# Designing a minibinder against a FabZ family dehydratase

The target is a 3-hydroxyacyl-ACP dehydratase FabZ family protein from Actinomycetes.

Target sequence: MTGFPSSPVEVVERSGVTAVARVRVAADDPVFAGHFPGLPVLPGVAVVEFAHRAAVATAPGPRRLAAIESSRFLRPTFPGTTLTVHLTWDDARCAAVVSDADGVVARIKLRYEEP

Starting binder: GYILDIDGEELDADIYEEDGEVYVDVDGTPYEKRPFSLAGYPAYYVLTLLPHPNTGEELLVEFLVVYYTEDDFEVNANKFDDSDVSIRRR

Backbone model:
């Protein structure tokens, strides 16, 4: 098992094709090692993983990630941040808008297939 | 090869595998990669500071390679501000 964030993702709301999840990014997560001394930054791939976990937890059935169709990061994420993930499902695709207390930090579109 | 586009300015990039390791080379400079497990797939990322090609401003950039199969992989590049970075095959 390679470097992977252990912070749990909690689904806090579901309604139709939308859902909201939350993750508190643990300050001691090993994912911060090496990036950067004196300025720990969460890798964007970890944000994608959180969005993926939230998407799978709210999907109508089993889903396997087939593509990252787009990702855009607007601000870095730091230790101790609580991220809120707003999900919208459209058939095989899930759009995630990730926010912290100051606003949107990322927009991610994921495409899935049935396993 | 690849083309890395930073706010409309194009740089040569090479994403290659050597001895089972993935490397990202931008303008002749190799960058340290890190393993990651994304949705259960093997993935590799490089999170680094790059000088903007026109301004010299240090930009936080991330390269991501995801292996859906040994031969089917996806390459992405991102900045962590409100402008765009992208990567495409030459």
């Amino acid at each position: 098992m390679t470097g992977f964030p252990s912070s749990p993702v909690e689904v806090v709301e579901r309604s139709g094709v939308t859902a909201v999840a939350r993750v508190r990014v643990a300050a001691d997560d090993p994912v911060f090692a090496g990036h950067f001394p004196g300025l720990p930054v969460l890798p964007g791939v970890a944000v994608v993983e959180f969005a993926h976990r939230a998407a799978v937890a709210t999907a109508p059935g089993p889903r396997r990630l087939a593509a990252i169709e787009s990702s855009r990061f607007l601000r870095p994420t730091f230790p101790g941040t609580t991220l809120t993930v707003h999900l919208t499902w459209d058939d095989a695709r899930c759009a995630a808008v990730v926010s912290d207390a100051d606003g949107v930090v990322a927009r991610i579109k994921l495409r899935y297939e049935e396993p | 090869g690849y083309i890395l586009d930073i706010d409309g300015e194009e740089l040569d990039a090479d994403i290659y595998e050597e001895d089972g390791e993935v490397y990202v080379d931008v303008d002749g400079t190799p960058y340290e990669k890190r393993p990651f497990s994304l949705a259960g797939y093997p993935a590799y990322y490089v999170l680094t500071l790059l000088p903007h090609p026109n301004t010299g401003e240090e930009l936080l950039v991330e390269f991501l390679v995801v292996y859906y199969t040994e031969d089917d992989f996806e390459v992405n590049a991102n900045k962590f501000d409100d402008s765009d970075v992208s990567i495409r095959r030459r």

All structures and binding outcomes described here are computed, and none has been tested by experiment.

## 1. A39I and N78D

In the starting design, the initial reference, loop residue A39 rests against target H52 and L65, and its backbone hydrogen-bonds to target E49. Strand residue N78 contacts target F73 and hydrogen-bonds to S71.

The mutant is predicted to bind much more weakly. I39 loses the hydrogen bond and the L65 contact, while D78 only grazes the target. The branched isoleucine may not fit, or the aspartate's charge may be costly beside an aromatic ring.

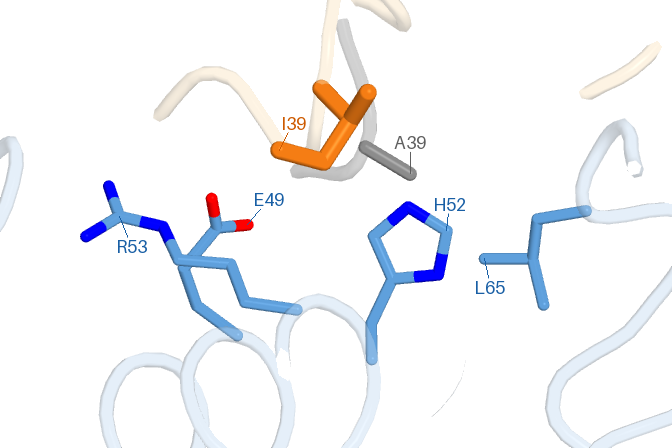
A39I near target E49, H52, R53 and L65, with the old side chain in gray, the new one in orange and target residues in blue. Throughout, dashed lines are the polar contacts of just the one model drawn; a bond that most other predictions lack is treated as absent in the text.

## 2. E74I and F80Y

The binder's strand residue E74 lies against target A67 and I68 and hydrogen-bonds to the I68 backbone. Its loop residue F80 contacts target G44, F73, R75 and P76.

Computed binding goes down. I74 touches I68 but cannot hydrogen-bond through its side chain. Y80 gains a bond to the G44 backbone, while neighboring D81 loses its backbone bond to target F73. The lost bonds may outweigh the gains.

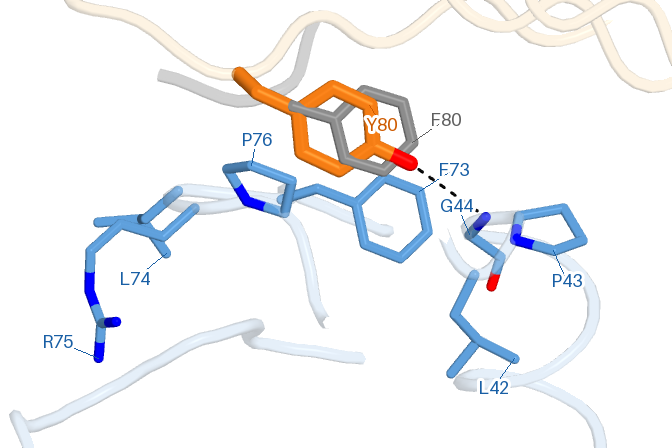
F80Y among target G44, F73, R75, P76 and their neighbors.

## 3. E74L and D82I

Leucine replaces the glutamate bonded to target I68, and isoleucine replaces D82, a loop residue that brushes target L74.

This mutant scores below the reference. The leucine retains only nonpolar contact with I68, and I82 makes no lasting contact. Trading two acids for hydrophobic side chains apparently buys too little packing.

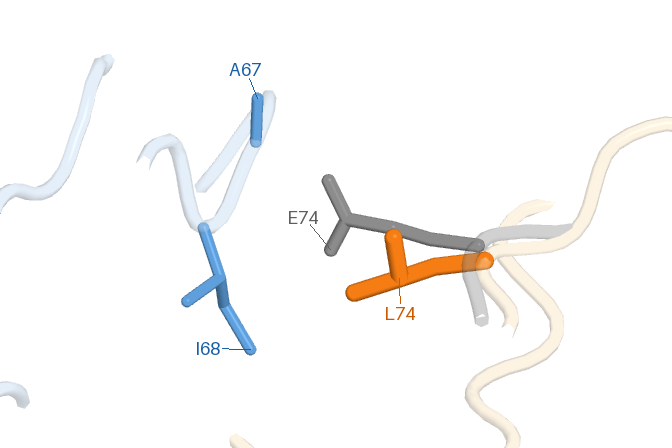
E74L beside target A67 and I68.

## 4. E62D and E74G

Binder strand residue E62 lies against target P43 and G44 and hydrogen-bonds to the backbones of G44 and V45, at the start of a helix. It is shortened, and the E74 side chain is removed from beside target A67 and I68.

The pair is predicted to impair binding. D62 keeps only the G44 bond, and G74 has no stable contact. Helix starts expose backbone NH groups that suit a carboxylate, and aspartate is probably too short to reach both.

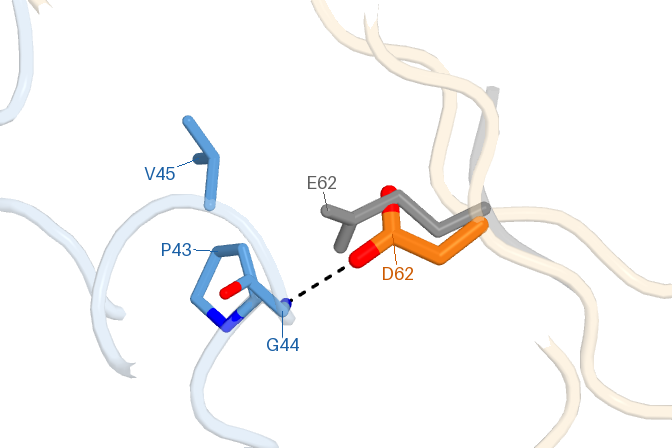
E62D beside target P43, G44 and V45.

## 5. E62L and F80V

These mutations replace the binder's carboxylate at target G44 and V45, and its ring against target F73, R75 and P76.

The mutant is expected to be a far weaker binder. L62 touches V45 without hydrogen bonding, and V80 hardly reaches the target. Binder F36, L38 and L47 also lose contacts, suggesting that removing a polar anchor and a large ring together loosens the wider interface.

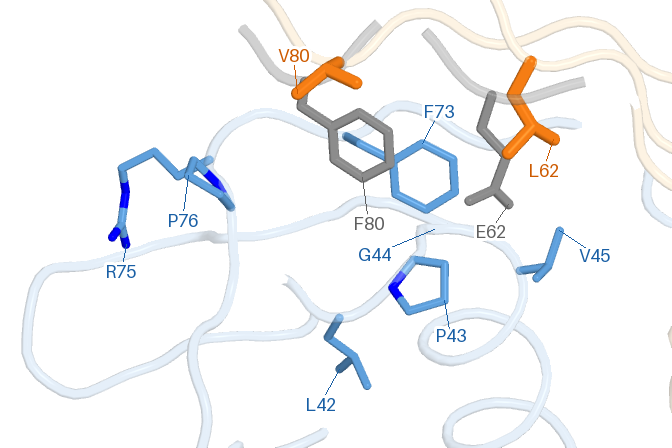
F80V and E62L near target P43, G44, V45, F73, R75 and P76.

## 6. E74I and D82N

Isoleucine again replaces the glutamate at target I68, while D82, at the fringe of target L74, becomes an amide.

Predicted binding is weaker. I74 makes no lasting contact, N82 remains peripheral, and binder D81 loses its backbone bond to target F73. Position 74 is the likelier cause, since every replacement so far accompanies a decline, though none is tested alone.

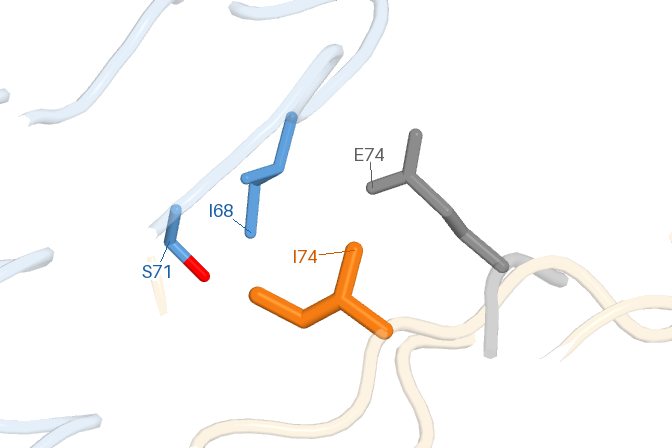
E74I near target I68 and S71, with the old binder superposed on the new pose.

## 7. L47K and E74L

Binder strand residue L47 sits against the rings of target H35 and F36. It becomes lysine, while leucine takes over from E74 beside target I68.

Computed binding falls sharply. K47 only skims target F36, the new leucine makes no stable contact, and binder L60 loses target F36 too. The drop exceeds that of the earlier E74L mutant, suggesting that this aromatic patch accommodates a charge poorly.

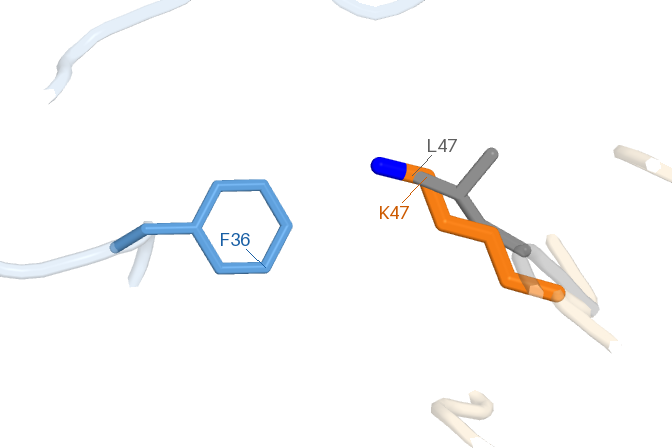
L47K near target F36, with the old binder superposed on the new pose.

## 8. Y41H and Y68A

Two binder tyrosines on adjacent strands cover a target strand. Y41 contacts R64 and L65 and hydrogen-bonds to the L65 backbone, while Y68 contacts L65 and A66.

The mutant scores far below the reference. H41 scarcely meets L65, A68 has no lasting contact, and binder E74 loses its hold on target I68. The smaller side chains probably leave this strand poorly covered.

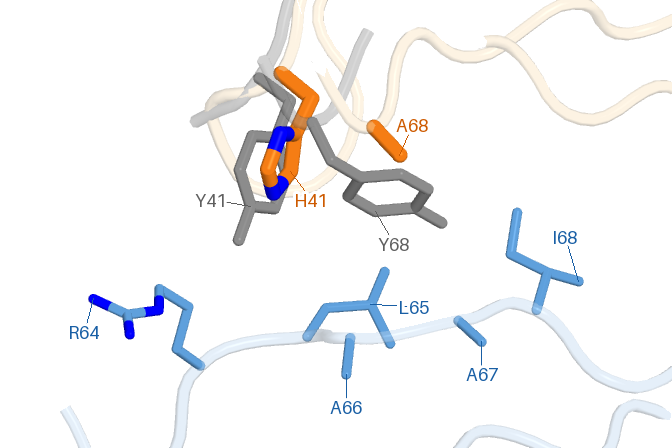
Y41H and Y68A along target R64, L65, A66, A67 and I68.

## 9. N76L and N78Y

On the same binder strand, N76 barely reaches target I68, and N78 contacts target S71 and F73.

This mutant is predicted to bind more tightly and becomes the reference. L76 packs against I68. Y78 gives up the S71 bond but lies against G44 and F73 and hydrogen-bonds to the V45 backbone. The larger side chains plausibly fill nonpolar space that the asparagines leave open, though their contributions cannot be separated.

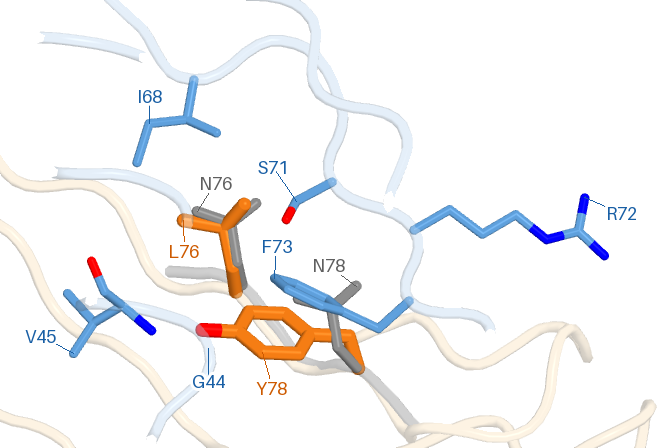
N78Y and N76L near target G44, V45, I68, S71, R72 and F73.

## 10. Y41M and Y45D

Binder Y41 contacts target L65 and bonds to its backbone. Strand residue Y45 covers target H35, P43 and V45 and hydrogen-bonds to H35.

The mutations are predicted to impair binding severely. M41 still touches L65, without the hydrogen bond, but D45 merely grazes P43, and binder F36 and L47 lose contacts. A short, charged residue is probably a poor substitute for a ring on this largely nonpolar patch.

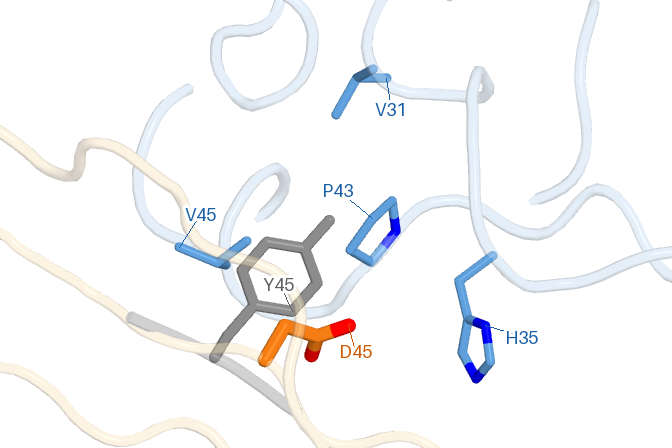
Y45D near target V31, H35, P43 and V45.

## 11. L38N and S83D

Binder strand residue L38 rests on V45, V48 and E49 of the target helix, whereas loop residue S83 only brushes target R72.

The mutant is expected to be a much weaker binder. It cannot be placed reliably on the target, so its contacts are unknown. Losing leucine's hydrophobic packing seems a likelier cause than the peripheral change.

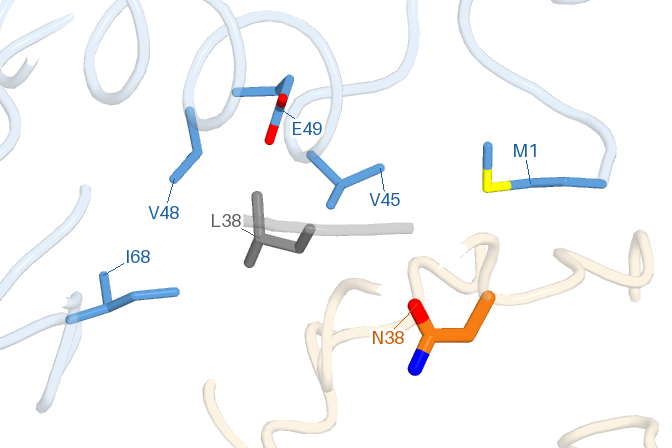
L38N near target M1, V45, V48, E49 and I68, with the mutant superposed on the reference pose.

## 12. S37I and K79A

Binder strand residue S37 touches target M1, and K79, also on a strand, has marginal contact with target F73.

Computed binding goes up, and both mutations are carried forward. I37 packs against target F4 and forms a backbone-to-backbone hydrogen bond with G3, while A79 stays marginal. A hydrophobic, strand-favoring residue may help engage the target's N-terminal loop, although K79A could also contribute.

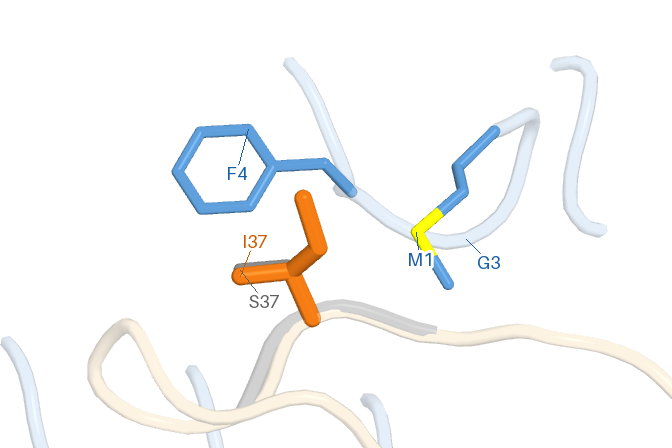
S37I beside target M1, G3 and F4.

## 13. L64M and Y78W

Binder strand residue L64 touches target V45. Y78 lies against target G44 and F73 and bonds to the V45 backbone.

Predicted binding is essentially unchanged, so the reference stays. M64 additionally reaches I68, and W78 adds contact with S71 but loses the hydrogen bond. Either the changes offset one another, or both sites mainly need hydrophobic bulk.

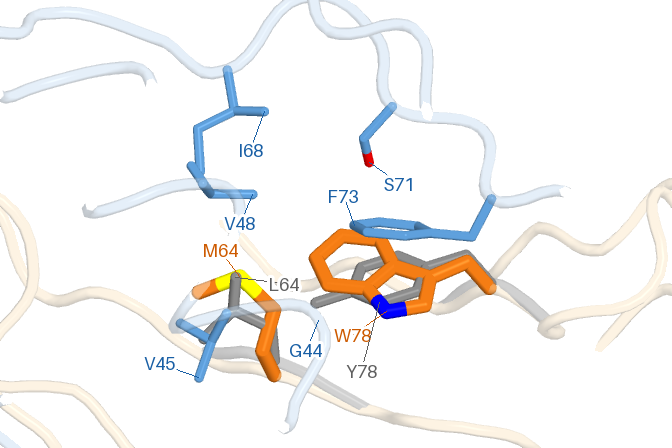
Y78W and L64M near target G44, V45, V48, I68, S71 and F73.

## 14. Y68F and E74Y

Binder Y68 covers target L65 and A66, while E74 touches target A67 and bonds to the I68 backbone.

The mutant scores level with the reference and is not adopted. F68 keeps both contacts and adds A67, suggesting that the hydroxyl is dispensable. Y74 has only glancing contact, so the glutamate's bond appears nonessential here, perhaps because binder L76 now covers target I68.

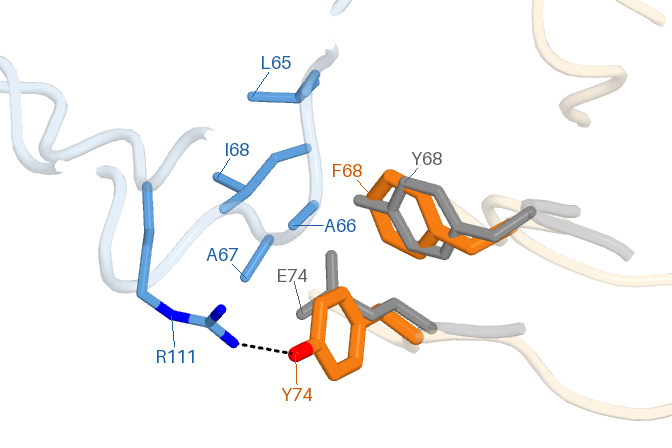
Y68F and E74Y near target L65, A66, A67, I68 and R111.

## 15. Y41F and E74Q

Binder Y41 loses the hydroxyl it presents to target L65, and E74, bonded to target I68, loses its charge.

No appreciable change in binding is predicted, and the reference is retained. F41 still packs against R64 and L65 without the hydrogen bond, and Q74 preserves the bond to I68. The ring at 41 seems to matter more than its hydroxyl, and the charge at 74 seems unnecessary.

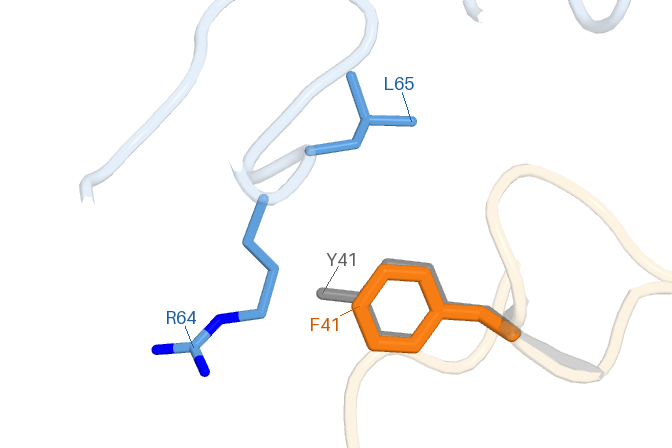
Y41F beside target R64 and L65.

## 16. K33M and D72R

Neither K33, in a binder loop, nor D72, on a binder strand, makes lasting contact with the target.

The pair is predicted to improve binding and forms the new reference. Binder R72 hydrogen-bonds to the backbone of target A66, and binder Y45 bonds to target H35. Arginine's reach to a backbone carbonyl plausibly explains the gain, and the contacts offer no explanation for any effect of M33, which stays off the target.

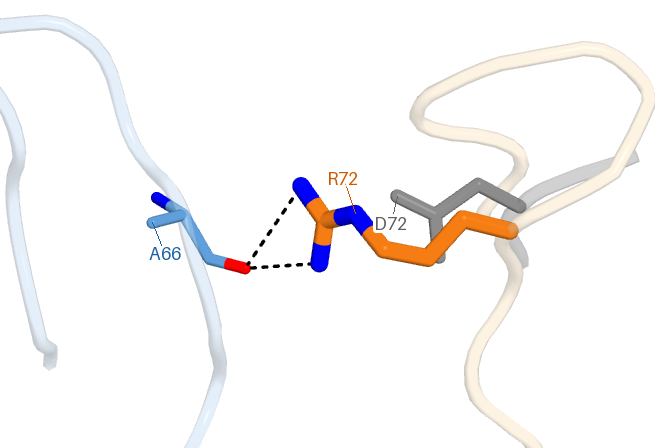
D72R beside target A66.

## 17. I37L and Y45F

Binder I37 rests against target F4, while Y45 covers target H35, P43 and V45 and hydrogen-bonds to H35.

Computed binding holds steady, and the reference stands. L37 keeps the F4 contact, and F45 retains P43 and V45 but loses H35. Nonpolar packing appears sufficient at both positions.

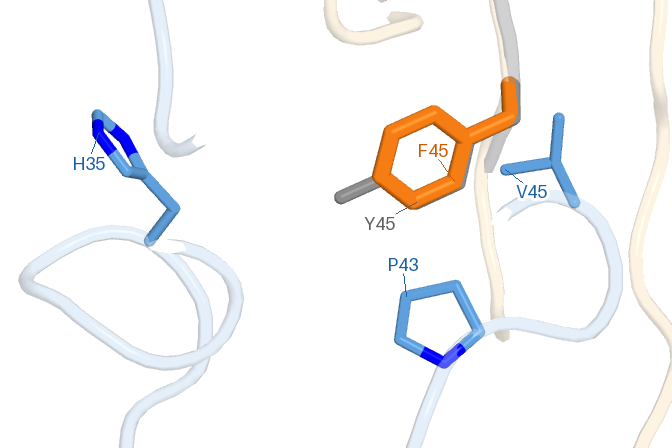
Y45F beside target H35, P43 and V45.

## What the target favors in a binder

The best design is mutant 16, which carries K33M, S37I, D72R, N76L, N78Y and K79A. It has a confidently modelled interface and is predicted to bind much more tightly than the starting design.

Final binder: GYILDIDGEELDADIYEEDGEVYVDVDGTPYEMRPFILAGYPAYYVLTLLPHPNTGEELLVEFLVVYYTEDRFEVLAYAFDDSDVSIRRR

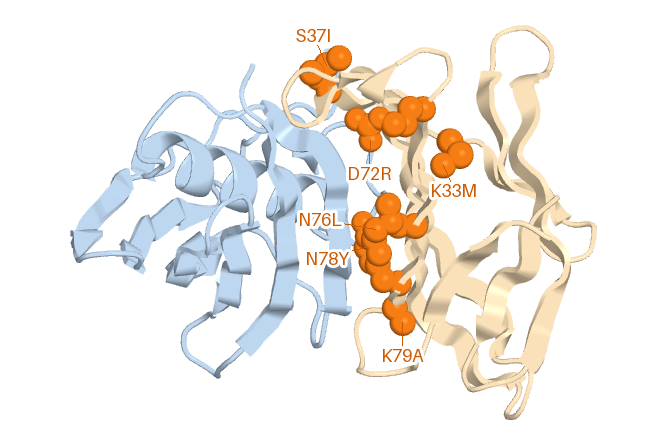
The final complex, with the target in pale blue, the binder in pale orange and side chains that differ from the start as orange spheres.

Because mutations come in pairs, preferences at individual positions remain inferences. The predictions favor a largely hydrophobic sheet face, with binder F36, L38 and L64 against the helix containing target V45, a small A39 beside target H52, and L47 against target F36. Isoleucine or leucine suits position 37 at target F4, and leucine suits 76 at target I68. Aromatic rings are favored at 41 and 68 over target L65, at 45 over target P43, and at 78 and 80 against target F73. The tyrosine hydroxyls appear optional.

The favored polar contacts largely address the target backbone: binder E62 reaches G44 and V45, binder R72 reaches A66, and the unvaried binder R34 reaches A33 and G34. Glutamate or glutamine at 74 bonds to target I68, although tyrosine is also tolerated in a later background.

The predictions argue against charged or small polar residues at binder positions 38, 45, 47 and 78, added bulk at 39, and aliphatic residues or glycine at 74. They also disfavor shrinking the aromatic rings, and shortening the glutamate at 62 or making it nonpolar.